Biochemist: This site on a ComFB family late competence protein from a Clostridiaceae bacterium mixes exposed hydrophobic side chains with glutamates and arginines, mostly on helices. How can a nanobody cover the greasy parts while satisfying the charges?

The target sequence is MYHLKNSNEDIVSELTDRYMAEVEMCRCDKCRLDVIAYALNQLPAAYVVTRKGELFASIDATFLQNRADAVSAVTKGVKLVSQSPKHD

The starting nanobody, numbered sequentially along its chain, is EVQLVESGGGLVQTGDSLRLSCAASGSFIDLFPTAWFRQAPGKQRELVARVGLLGSTEYADFAKVRFTISRDTAKQTVYLQMSSLRPEDTAVYYCAVEFFSGAYWGQGTQVTVSS

Backbone model:
Amino acid sequence: MYHLKNSNEDIVSELTDRYMAEVEMCRCDKCRLDVIAYALNQLPAAYVVTRKGELFASIDATFLQNRADAVSAVTKGVKLVSQSPKHD
Amino acid sequence: EVQLVESGGGLVQTGDSLRLSCAASGSFIDLFPTAWFRQAPGKQRELVARVGLLGSTEYADFAKVRFTISRDTAKQTVYLQMSSLRPEDTAVYYCAVEFFSGAYWGQGTQVTVSS
């Protein structure tokens, strides 16, 4: 069975959670999703078609560049949201 | 081009200090949390210390006093400083970079602490 997915979602979600654990900021669901949304909107769409059980097997140059781009996007998102949280 | 290389292991005596190094080709430590794990014979691999993307640290209870994880971003190297070593610290020590649902492991470096 094939599955359509934006491959950035997992990477950005992971990085957001790791960043928010190390930074003094609000960690509510809204703030978390605001960081994720900001970061995803900074990145080009990365839709892939995957099979059940397909693995992200190796750390190669392409993976490293994509991760570096996501780190930059998440860093900006965390800075913006931490300074101006938009939650009730 | 993914390589993590541990070094600094060896045979030492009780009470000695030892510094392990984990080096990577490229810019890994700004992109991944890095951790040291160890595995003694007949035991499960266990966390020793972790350094996060922003430099925060986490230690296993047995390591909190005697071990220090640190990093040098210019050299892209992560260190484990071990002091007051004991025979129970004898293990293969592994460097790992962590990402969602997984980790990439080095080959390990043997540390043996004699009485």

Structural biologist: Every structure and outcome here is predicted, with no affinity measured. Initially, CDR1 lies against target L64, R67 and A68, CDR2 hydrogen-bonds to target E22, and CDR3 reaches target E14. Each design is compared with the parent sequence, meaning the best so far.

Biochemist: What does F100->S do in the nanobody's CDR3?

Structural biologist: It ranks far worse. F100 rests against target I11, E14 and F56, with a backbone hydrogen bond to E14. Serine yields no reliable pose, suggesting that this parent depends on the ring's packing.

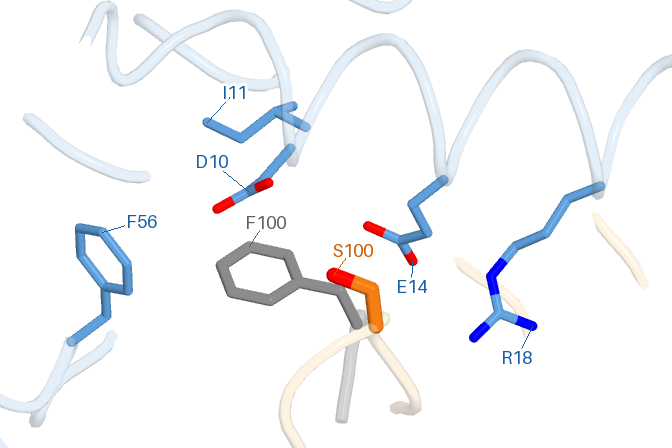
F100->S overlaid on the parent's pose near target I11, E14 and F56, with the old side chain gray, the new one orange and target residues blue. These views use one predicted model apiece and draw its polar contacts as dashes; only those that persist from model to model count as bonds in the text.

Biochemist: And L54->Y in CDR2 with F100->L?

Structural biologist: Predicted affinity falls sharply. L54 lies against target Y19 and E22, where tyrosine may be too bulky, while leucine at 100 gives up the aromatic surface. No convincing complex emerges, and either replacement could be responsible.

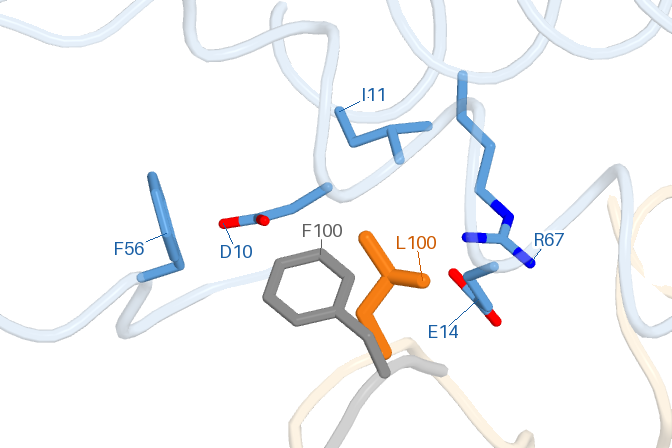
F100->L overlaid on the parent's pose near target I11, E14 and F56.

Biochemist: How about L31->I in CDR1 with F100->K?

Structural biologist: The pair is predicted to impair binding severely. L31 touches target R67 and A68, and its backbone hydrogen-bonds to R67. Isoleucine branches closer to that backbone, while lysine brings charge to a partly hydrophobic patch. With the pose uncertain, both explanations remain guesses.

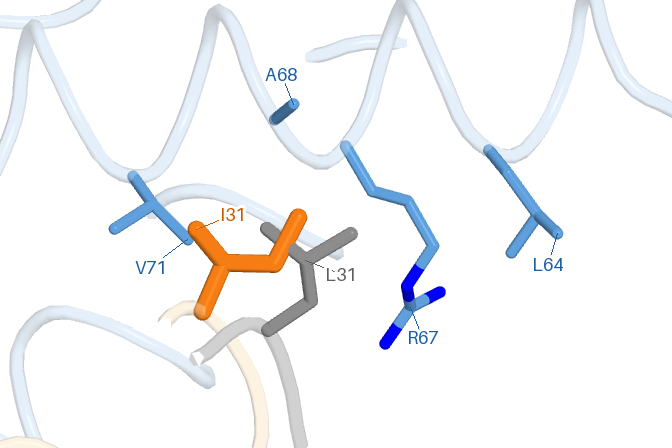
L31->I beside target L64, R67, A68 and V71.

Biochemist: What happens with F32->T in CDR1?

Structural biologist: It ranks much worse, with no dependable pose. F32 sits among target I59, F63, L64 and R67. Small, polar threonine probably cannot fill that largely hydrophobic space.

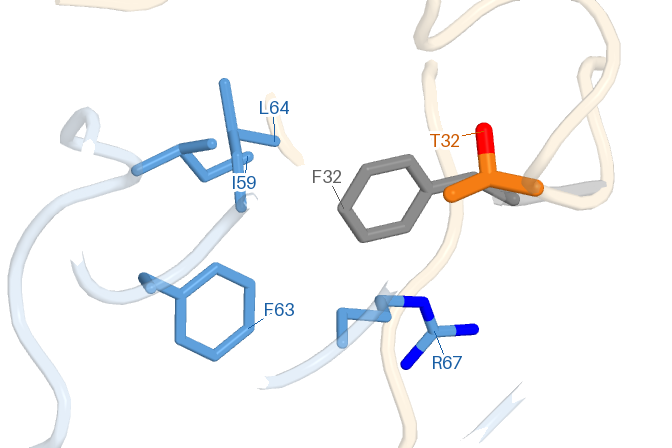
F32->T overlaid on the parent's pose near target I59, F63, L64 and R67.

Biochemist: Suppose L31->F comes with G52->N in CDR2?

Structural biologist: Together they are predicted to be very harmful. Phenylalanine could crowd target R67 and A68, and asparagine adds a polar group where glycine only grazes target E22. The binder's placement becomes uncertain, and I cannot separate the two effects.

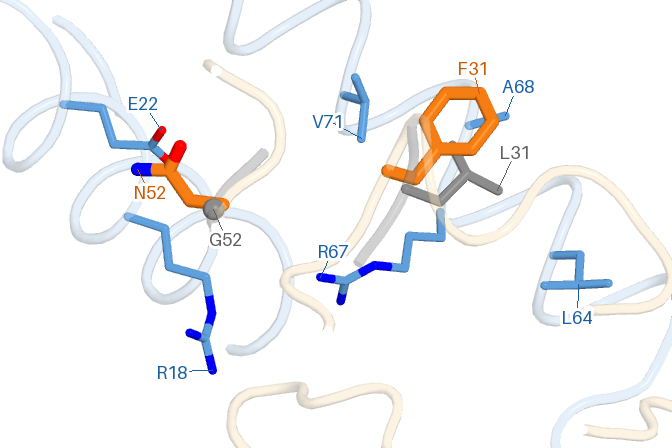
L31->F and G52->N overlaid on the parent's pose near target E22, R67 and A68.

Biochemist: What about F99->Y in CDR3?

Structural biologist: It ranks better and becomes the parent sequence. F99 only brushes target E14, R18, I59 and R67, whereas Y99 settles against I59 and F63. The ring seems better seated, though no new hydrogen bond explains the hydroxyl's role.

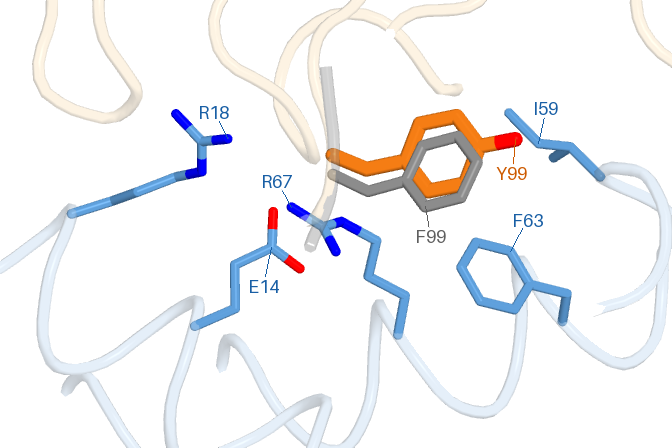
F99->Y among target E14, R18, I59, F63 and R67.

Biochemist: From there, what of L31->G with Y99->F?

Structural biologist: Predicted affinity drops steeply, and no credible pose remains. Glycine removes the side chain now lying against target A68 and V71, and the reversion undoes the gain at 99. Since the starting nanobody holds a pose with F99, glycine is the likelier cause.

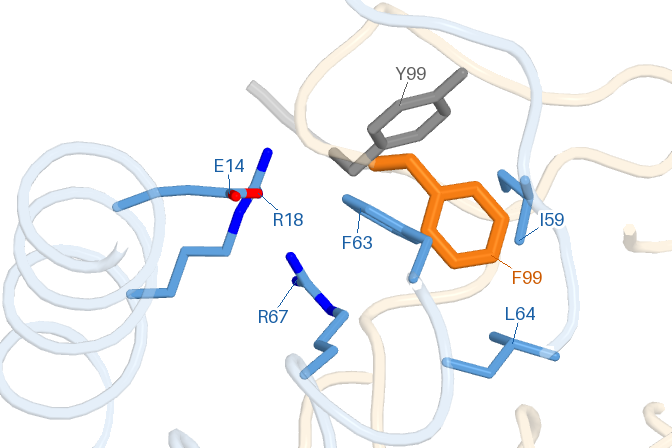
Y99->F overlaid on the parent's pose near target I59 and F63.

Biochemist: How does P33->G fare in CDR1?

Structural biologist: Far worse than the parent sequence. Proline leans on target R18 and restricts the loop's backbone. Glycine offers neither packing nor rigidity, which may be why the complex cannot be placed reliably.

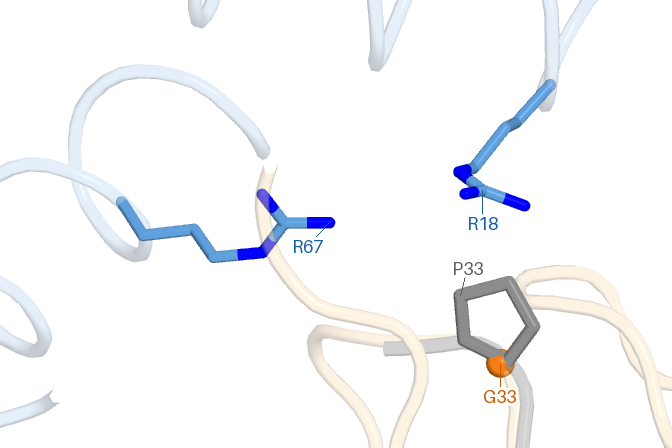
P33->G overlaid on the parent's pose near target R18 and R67.

Biochemist: And L54->N?

Structural biologist: That is predicted to impair binding greatly. Leucine covers target Y19 and E22 while its backbone hydrogen-bonds to E22. Asparagine is similar in size but gives no trustworthy pose, so nonpolar contact probably matters here.

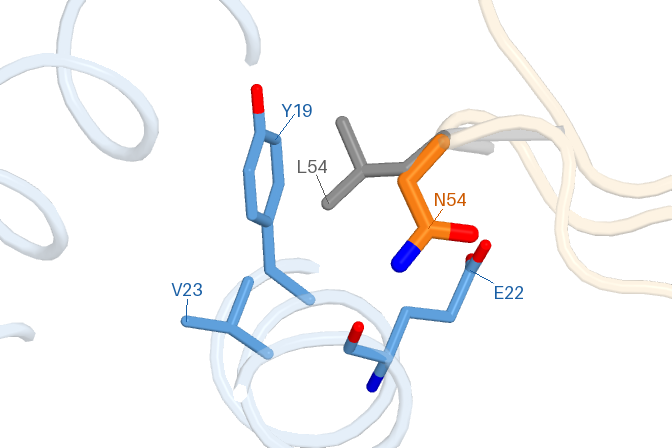
L54->N overlaid on the parent's pose near target Y19, E22 and V23.

Biochemist: What does F100->L do by itself?

Structural biologist: It ranks worse, though a pose survives. Leucine keeps the backbone hydrogen bonds to target E14 and R18 and still touches D10 and E14, but loses the ring's contacts with I11, F56 and F63. Elsewhere, binder V2 gains a backbone hydrogen bond to target I59, while binder F28 leaves target L64. The lost packing apparently outweighs the new bond.

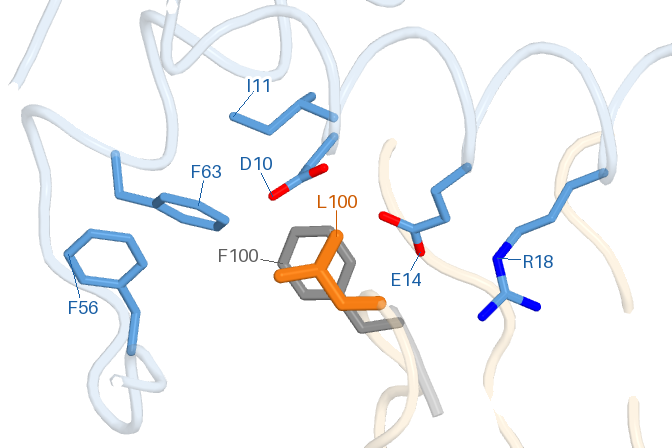
F100->L beside target D10, I11, E14, R18, F56 and F63.

Biochemist: What about F32->V with P33->Y?

Structural biologist: Predicted affinity falls a long way, without a clear pose. Valine probably underfills the space by target I59, F63 and L64, and tyrosine replaces the compact proline against target R18. Either could suffice.

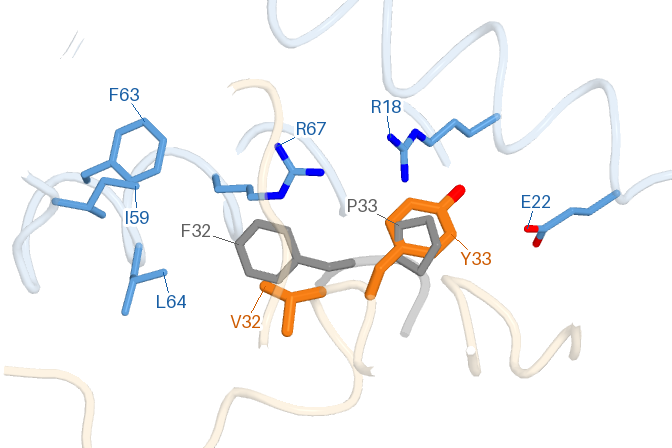
F32->V and P33->Y near target R18, I59, F63, L64 and R67.

Biochemist: And L54->V with S56->D in CDR2?

Structural biologist: This design ranks far worse and has no settled pose. Valine shortens the reach toward target Y19. Binder S56 hydrogen-bonds to target E22 through both backbone and side chain, so aspartate would put like charges together. Repulsion is plausible but not isolated.

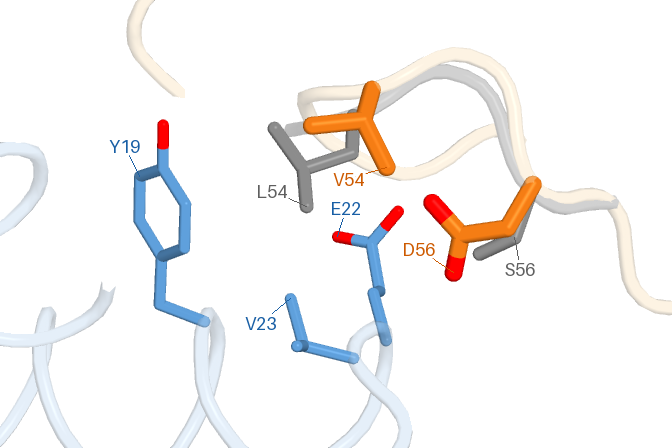
L54->V and S56->D overlaid on the parent's pose near target Y19, E22 and V23.

Biochemist: How does L31->M pair with S56->Y?

Structural biologist: The combination is predicted to be very harmful. Methionine is more flexible than the leucine against target A68 and V71, and tyrosine probably cannot reproduce serine's short reach to target E22. No reliable complex shows which matters more.

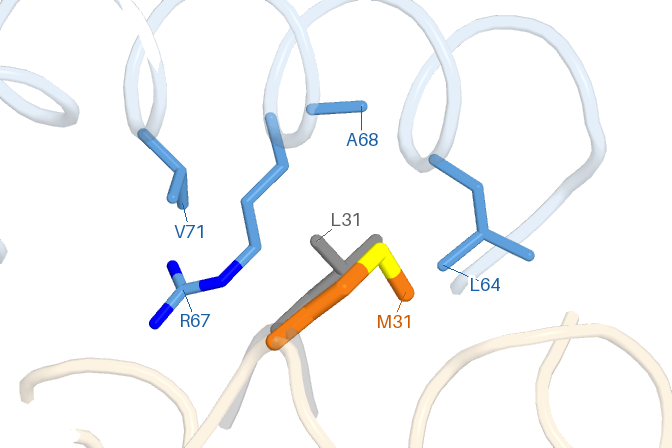
L31->M overlaid on the parent's pose near target R67, A68 and V71.

Biochemist: What follows from F32->P with F100->T?

Structural biologist: A large fall in predicted affinity. One lost ring faces target I59, F63, L64 and R67, the other a patch including I11 and F56. Proline may also distort CDR1, but the pose is too doubtful to tell.

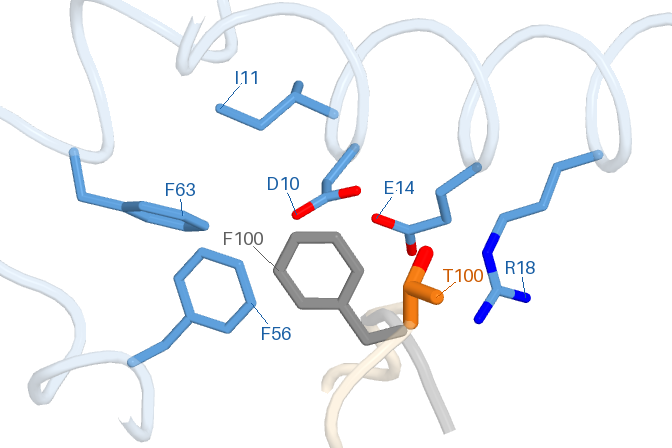
F100->T overlaid on the parent's pose near target I11, E14, F56 and F63.

Biochemist: And G52->L with F100->S?

Structural biologist: The pair is predicted to improve binding and becomes the parent sequence. L52 presses against target E22, which glycine hardly reaches. S100 keeps contact and a backbone hydrogen bond with target E14 but gives up the ring's other partners. Serine alone ranks far worse in the starting nanobody, so L52, Y99 or both may compensate. Neither new replacement can take the credit alone.

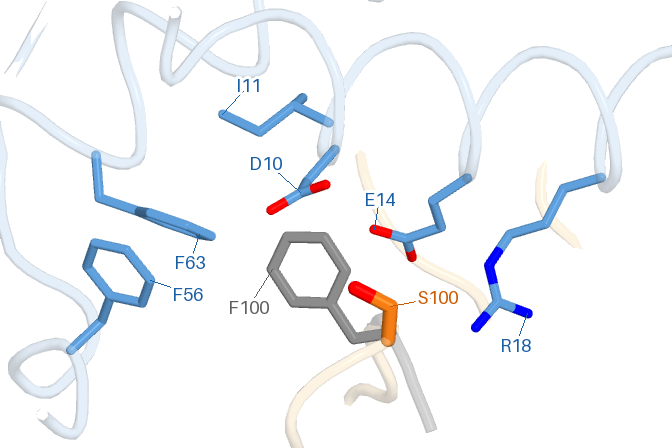
F100->S near target D10, I11, E14, R18, F56 and F63.

Biochemist: What does F32->L do in that background?

Structural biologist: It ranks much worse, leaving no credible pose. Leucine is hydrophobic too, so the space among target I59, F63, L64 and R67 seems to need phenylalanine's size or flat shape.

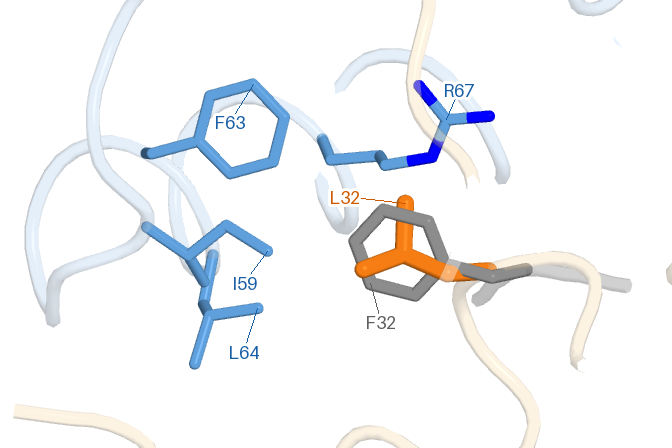
F32->L beside target I59, F63, L64 and R67.

Biochemist: Which design ranks best overall?

Structural biologist: The one carrying G52->L, F99->Y and F100->S. It ranks far above the start, with a confidently predicted interface.

Its sequence is EVQLVESGGGLVQTGDSLRLSCAASGSFIDLFPTAWFRQAPGKQRELVARVLLLGSTEYADFAKVRFTISRDTAKQTVYLQMSSLRPEDTAVYYCAVEYSSGAYWGQGTQVTVSS

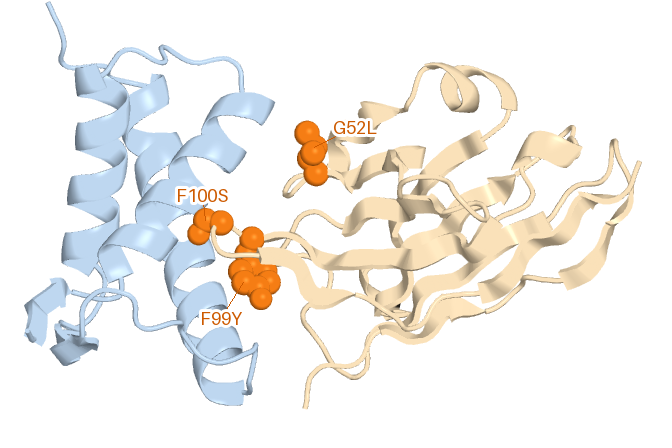
The final complex, with the target pale blue, the nanobody pale orange and side chains differing from the start as orange spheres.

Biochemist: So what does this target want from a binder?

Structural biologist: The predictions favor hydrophobic cover for target I59, F63 and L64, centered on the binder's aromatic F32, with V2, F28, Y99 and Y104 around it. They favor leucine at binder position 31 against target R67, A68 and V71, and proline at 33 against target R18.

Target E22 is met by backbone hydrogen bonds from binder residues 53 to 56 and by the small hydroxyl side chain of S56, with L52 alongside and L54 covering target Y19. Position 100 keeps its backbone hydrogen bond to target E14, but its side chain depends on context: phenylalanine is favored over those tried with G52, while serine is accommodated with L52 and Y99.

The predictions argue against shrinking 32, putting glycine at 31 or 33, or making 54 polar. Charge or bulk at 56 also looks unfavorable, although that evidence comes only from paired replacements.